# Side-chain replacements in a minibinder against a Lactobacillus Smr/MutS family protein

The target was an Smr/MutS family protein from Lactobacillus.

Target sequence: RQKQQAQRRATSASRSSRARSSLDLRGQRYEEAMVNLDRYFDTILLSGLSTVTIIHGIGTGAIRQGVQQYLKRNKHVKTYSYAPANEGGTGATIVTLK

Starting binder sequence: GNEDEALIRELERRYRAIERRFRRYRGRGLRSIARELRRLIRVILRELGLPLMPEEEAAEAEANATVEDVERLFRVFNYTLGKLKRARA

The predicted pose of the binder on its target:
Amino acid sequence: RQKQQAQRRATSASRSSRARSSLDLRGQRYEEAMVNLDRYFDTILLSGLSTVTIIHGIGTGAIRQGVQQYLKRNKHVKTYSYAPANEGGTGATIVTLK
Amino acid sequence: GNEDEALIRELERRYRAIERRFRRYRGRGLRSIARELRRLIRVILRELGLPLMPEEEAAEAEANATVEDVERLFRVFNYTLGKLKRARA
Repeated sequence: RQKQQAQRRATSASRSSRARSSLDLRGQRYEEAMVNLDRYFDTILLSGLSTVTIIHGIGTGAIRQGVQQYLKRNKHVKTYSYAPANEGGTGATIVTLK
Repeated sequence: GNEDEALIRELERRYRAIERRFRRYRGRGLRSIARELRRLIRVILRELGLPLMPEEEAAEAEANATVEDVERLFRVFNYTLGKLKRARA
């Protein structure tokens, strides 16, 4: 069990090193940000990650709102919530994957 | 279906017209080019169920359009059209 768990973690870590556990959308234009968000989700589906963080900032709220709408409709998302204050607060969203 | 194929052909036709206008861009009409390209992107996003830019943000982005912005919008269009084609295949 420990050997098999270590092997599974090593395999997951290899995939995770190719797939980022966070995505930073700050400073992007809205349409570009939504495209990069969608592309990111395509890459993490096979990654084995259970939790990812989307850093969107606050700004006018447009990218934040777009991220929340995307996550609400994404079938691979189990839950999402704003990050703790010391991890970005309402400028970041922590996503739990199914 | 047949409606999806017609939509995709129309989007491609309008895109090519915008692309020709951008190749001939000489310092005028950039806001119109950006506006029309965003309009096409909006149609695709709606078909895909992806988030649309709020109207206030869209108006501000149009007013401040740069050549770099239009180049980004071309990339966005190509990505979203490709996704729409795969979703309707």

Every structure and binding effect described here was predicted by computation, not measured.

## The binder's central loop and flanking helices

Introducing M53->F into the starting binder, the initial reference, gave a large decline in predicted binding. In the binder's loop, M53 had rested against target Y30. The phenylalanine kept that contact and also reached target E31, but binder P54 came away from target Y30 and A62, and binder E57 from A62. The rigid ring may have fitted only by displacing its neighbours. The reference was unchanged.

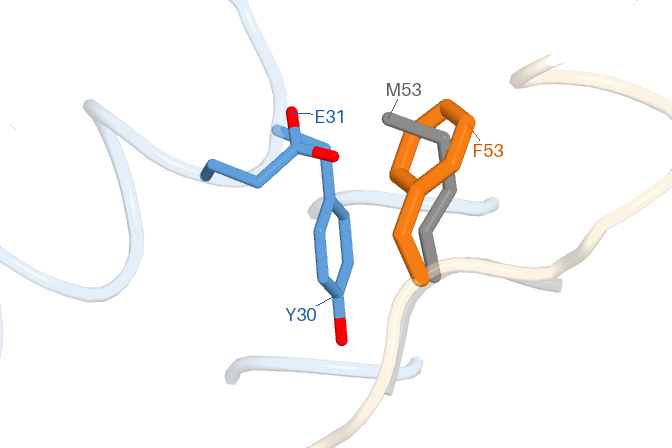
Binder M53->F beside target Y30 and E31, with the old side chain in gray, the new one in orange and target residues in blue. Dashes in these pictures mark polar contacts in a single prediction; only those that persist from model to model count as bonds in the text.

For R38->M, in binder helix 2, the predicted consequence for complex formation was a large loss. R38 had lain against target E31 and formed a salt bridge with it, whereas the mutant could not be placed reliably on the target. Methionine is long and flexible but uncharged, which suggested that the charge pairing mattered. R38 was kept.

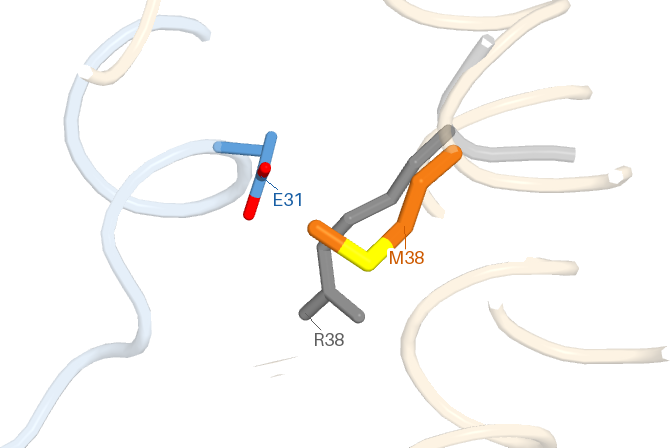
Binder R38->M, shown with target E31.

As a result of L52->V in the binder's loop and E55->P in helix 3, predicted affinity increased. Position 52 made a backbone hydrogen bond to target Y30 before and after, and position 55 had no persistent contact in either form, so the contacts did not explain the gain. Valine and proline both restrict the backbone and may have steadied the junction of loop and helix, although neither was tested alone. This mutant became the reference.

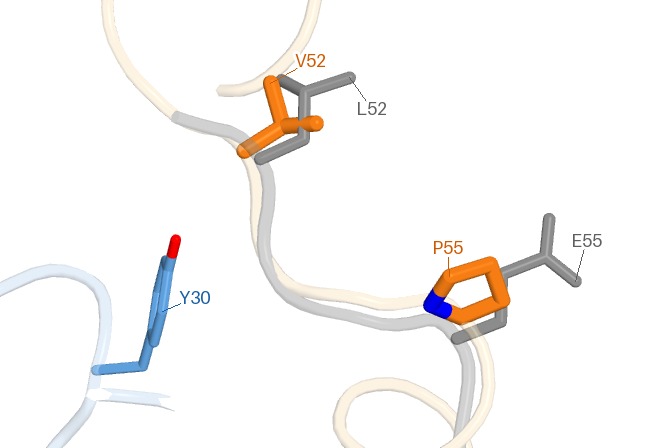
Binder L52->V and E55->P, shown with target Y30.

Introducing M53->H into the loop brought a steep decline in modelled binding. Histidine still lay against target Y30, but binder E57 lost its packing with target A62, as did binder L73 with target E31. As with phenylalanine, a ring in place of the flexible methionine appeared to disturb contacts elsewhere. The mutant was set aside.

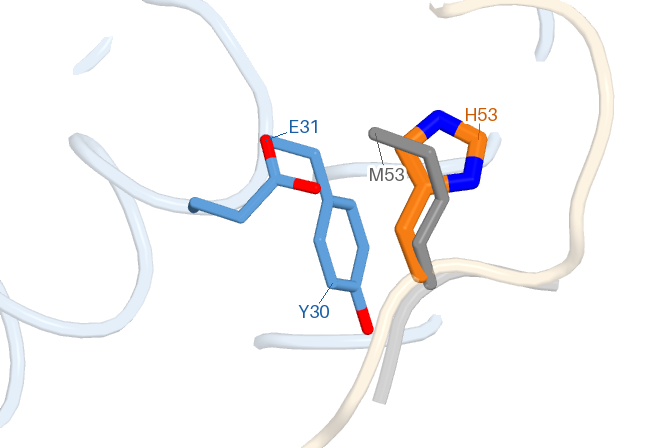
Binder M53->H beside target Y30 and E31.

The pairing of S32->E with E47->Q made no appreciable difference to predicted complex formation. Neither of these binder helix 2 positions engaged the target consistently, before or after replacement, which probably explained why their charges could be altered. The replacements were not carried forward.

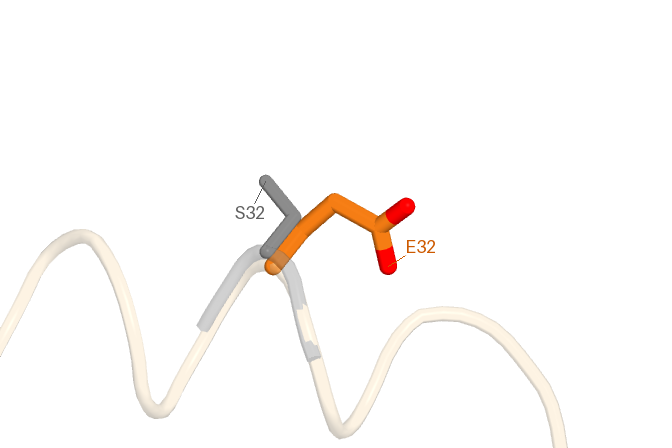
Binder S32->E, with no target residue near enough to be drawn.

## Helix 4 and the start of the loop

As a result of V76->R, in binder helix 4, computed affinity fell sharply. V76 had nestled against target E31 and V35, and with arginine there no dependable binding arrangement emerged. A positive charge near E31 might seem attractive, but a space suited to a compact valine probably could not hold so long a side chain. V76 was retained.

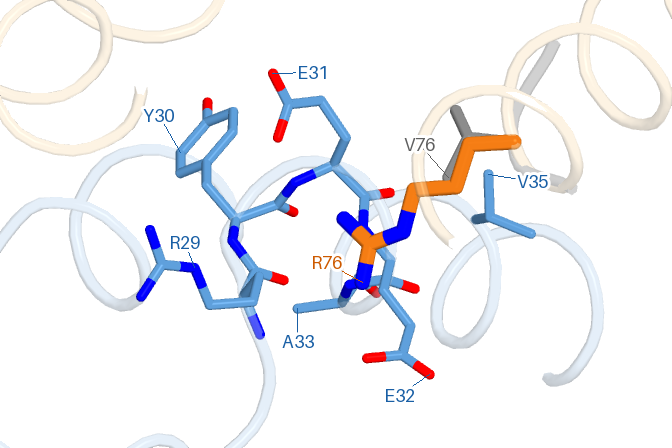
Binder V76->R laid onto the reference pose, among target R29, Y30, E31, E32, A33 and V35.

Introducing G49->H in the binder's loop together with K83->E in helix 4 produced a large decline in predicted binding. G49 had only grazed target R73, and the histidine found no lasting partner. K83 had packed against target D38 and formed salt bridges with D38 and D42. The mutant sat differently on the target, with E83 just brushing target Y30 and Q65. Repulsion between the glutamate and the target's aspartates was a plausible cause, but losing a flexible glycine could also have contributed. Neither replacement was kept.

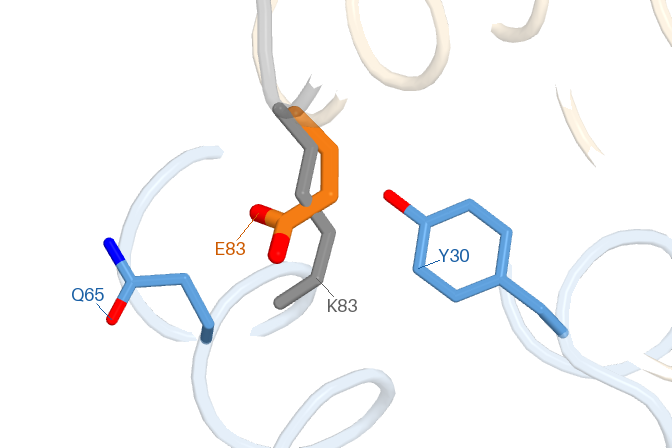
Binder K83->E near target Y30 and Q65, with the reference binder laid onto the mutant's pose.

The consequence of P51->M for modelled complex formation was a large loss. This binder loop proline had fitted against target M34, G66, Q69 and Y70, while the mutant's position on the target was uncertain. Proline offers a compact nonpolar ring and also constrains the backbone, and methionine presumably could not do the same despite being hydrophobic. P51 stayed.

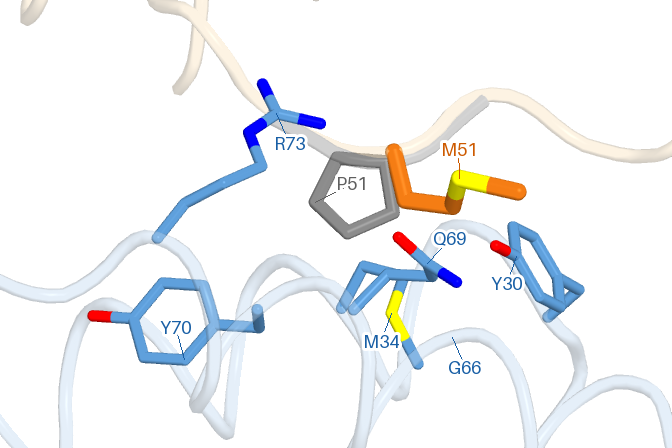
Binder P51->M among target Y30, M34, G66, Q69, Y70 and R73.

## Around target R29, Y30 and E31

As a result of A61->Q, in binder helix 3, predicted affinity decreased. The alanine had made no sustained contact, and the glutamine only skimmed target R29. Meanwhile, packing was lost between binder E57 and target A62 and between binder L73 and target E31. The longer side chain may have shifted the helices while offering little in return, and it was not adopted.

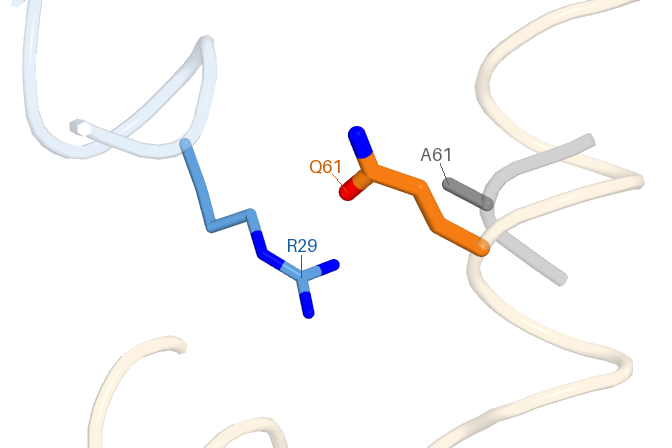
Binder A61->Q, shown with target R29.

Introducing M53->D into the binder's loop led to a large drop in computed binding. Like methionine, aspartate touched target Y30, but it also put a negative charge close to target E31. Repulsion, along with less nonpolar surface for the tyrosine ring, was the likely explanation. The reference kept M53.

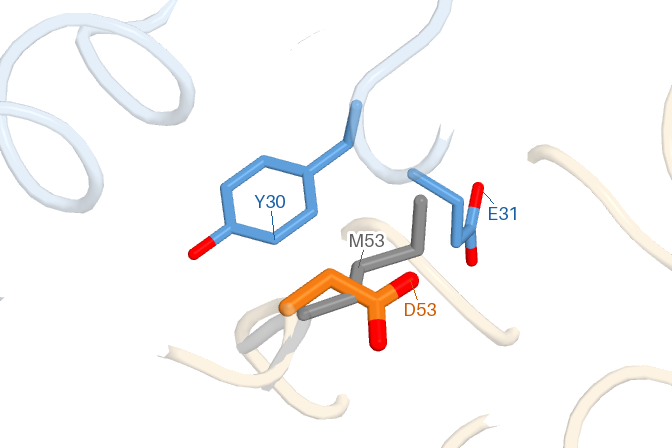
Binder M53->D beside target Y30 and E31.

For R38->H, in binder helix 2, the expected effect on complex formation was a heavy loss. The reference had a salt bridge from R38 to target E31, whereas the mutant yielded no trustworthy model of the complex. Histidine is shorter than arginine and mostly uncharged at neutral pH, so the result, like that for methionine, pointed to a need for positive charge within reach of E31. The mutant was discarded.

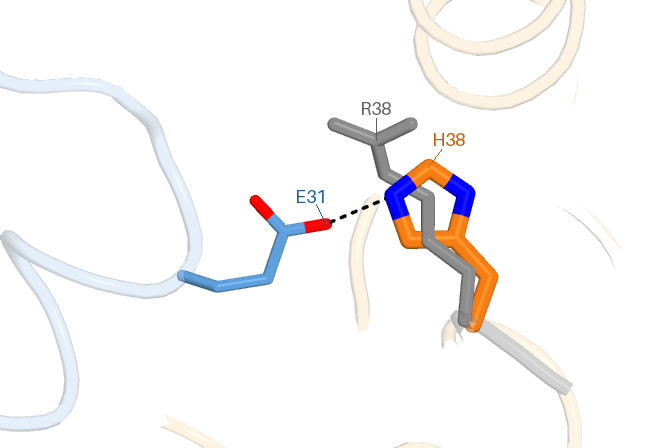
Binder R38->H, shown with target E31.

As a result of R72->S, in binder helix 4, predicted affinity rose. R72 had packed against target R29 and E32 and formed a salt bridge with E32, but its positive charge lay close to that of R29. Serine made only glancing contact with these residues, and binder R75 took over the salt bridge to E32, while binder L73 lost its packing with target E31. The gain probably came from relieving repulsion while still giving E32 a partner. This mutant became the reference.

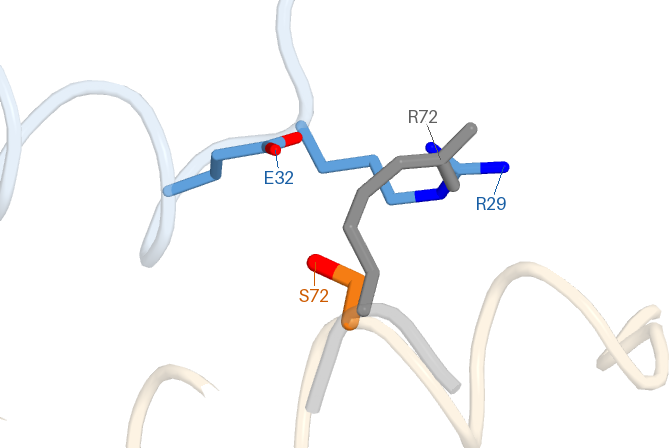
Binder R72->S beside target R29 and E32.

## Along the target helix from Y30 to D42

Introducing T80->W into binder helix 4 gave an improvement in predicted binding. The threonine had scarcely reached target V35, whereas tryptophan lay against V35 and D38. Binder M53 and L73 gained packing with target E31, and the backbone hydrogen bond to target R73 passed from binder G49 to L50, although binder P51 drew away from target M34 and G66. The broad indole ring appeared to cover helix surface that threonine had left open. The mutant was adopted as the reference.

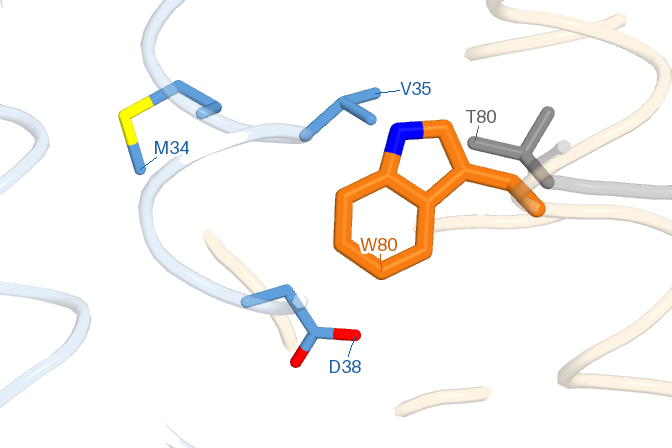
Binder T80->W, shown with target M34, V35 and D38.

Combining M53->N in the binder's loop with K83->P in helix 4 meant a loss in modelled complex formation. Asparagine kept the contact with target Y30 but not with E31, and proline gave up the salt bridges to target D38 and D42. Binder S72 also lost its hydrogen bond and packing with target E32. In the binder's loop, the backbone bond to target R73 returned from L50 to G49, P51 regained target G66, and V52 gained a backbone hydrogen bond to target Y30. Lost charge pairing, distortion of the helix by proline and poorer packing at position 53 were all possible causes that this mutant could not separate. Neither replacement was retained.

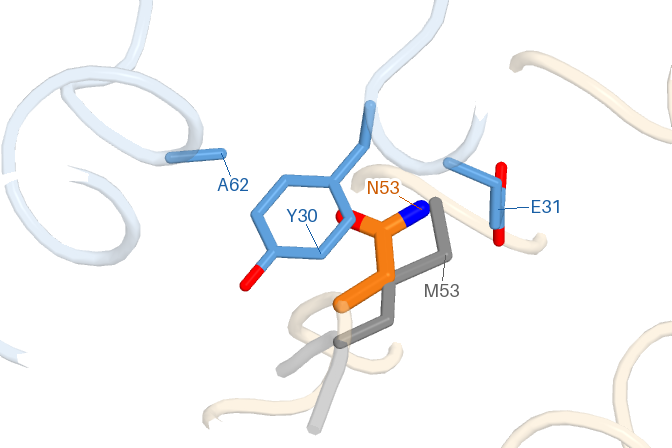
Binder M53->N, shown with target Y30, E31 and A62.

As a result of R38->V, in binder helix 2, computed affinity decreased. Valine preserved neither the packing nor the salt bridge with target E31. Target E32 also lost its packing with binder S72 and its salt bridge with binder R75, although binder G49 gained a backbone hydrogen bond to target R73 and binder W80 reached target M34. The penalty was milder than for methionine or histidine, perhaps because the altered helix 4 now gave more support, but it again suggested a role for the positive charge. R38 remained.

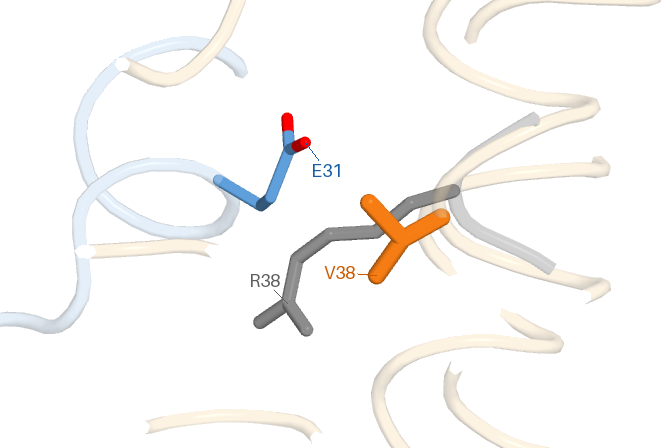
Binder R38->V, shown with target E31.

Introducing W80->K into binder helix 4 caused a large decline in predicted binding. Where tryptophan had covered target V35 and D38, lysine only brushed target M34 and V35, forming no salt bridge with D38. A new salt bridge between binder E68 and target R29 did not make up the difference. Position 80 seemed to need packing surface more than a complementary charge, and W80 was kept.

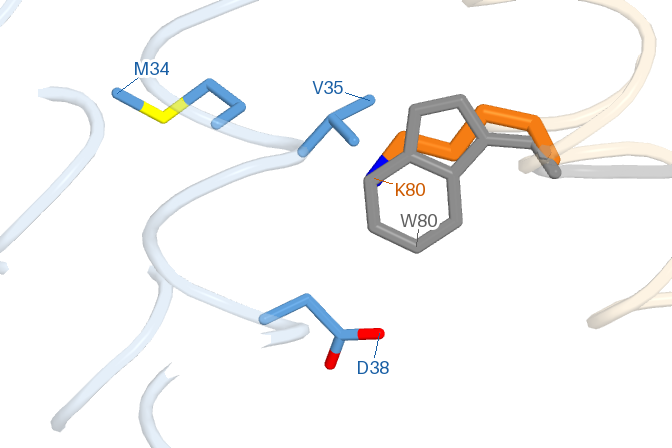
Binder W80->K, shown with target M34, V35 and D38.

## The interface as a whole

The best design carried L52->V, E55->P, R72->S and T80->W. It was predicted to bind far better than the starting binder, and its interface was modelled with confidence.

Final binder sequence: GNEDEALIRELERRYRAIERRFRRYRGRGLRSIARELRRLIRVILRELGLPVMPPEEAAEAEANATVEDVESLFRVFNYWLGKLKRARA

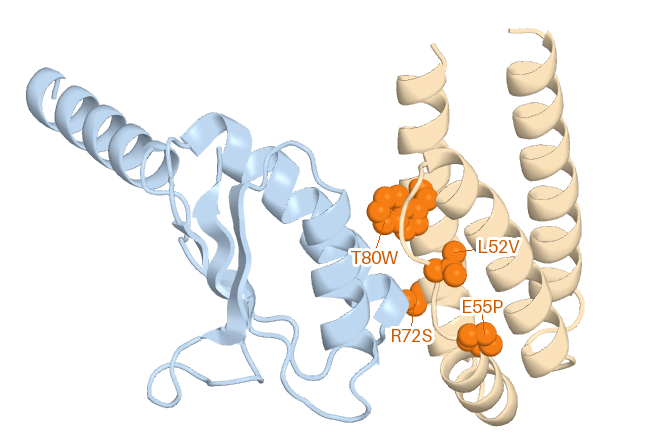
The whole final complex, with the target in pale blue, the binder in pale orange and side chains that differ from the start as orange spheres.

Overall, the predictions favored a binder that met the target's acidic helix with well-placed positive charges: binder R38 against target E31, R75 against E32, and K83 against D38 and D42. The evidence was strongest for R38, where every replacement tried fared worse. K83 was changed only alongside other residues, and R75 not at all. Near target R29, which paired with binder D69, a small polar serine at binder position 72 was preferred to arginine.

Around target V35, the predictions favored a compact valine at binder position 76 and a broad aromatic ring at 80. Beside them, the untested binder Y79 lay against target V35, D38 and R39, and binder L73 against target E31. In the binder's loop, they favored proline at 51 against target Q69 and Y70, and flexible, nonpolar methionine at 53 against target Y30 and E31. Binder V52 and P55 helped as a pair, while the unchanged binder P54 met target Y30 and binder E57 met target T60 and A62.

The changes to avoid, by these predictions, were rings or a negative charge at binder position 53, uncharged side chains at 38, methionine at 51, glutamine at 61 and, less certainly, removal of the lysine at 83. Long basic side chains were also disfavored at 76 and 80, where shape appeared to matter more than the acidic target residues nearby.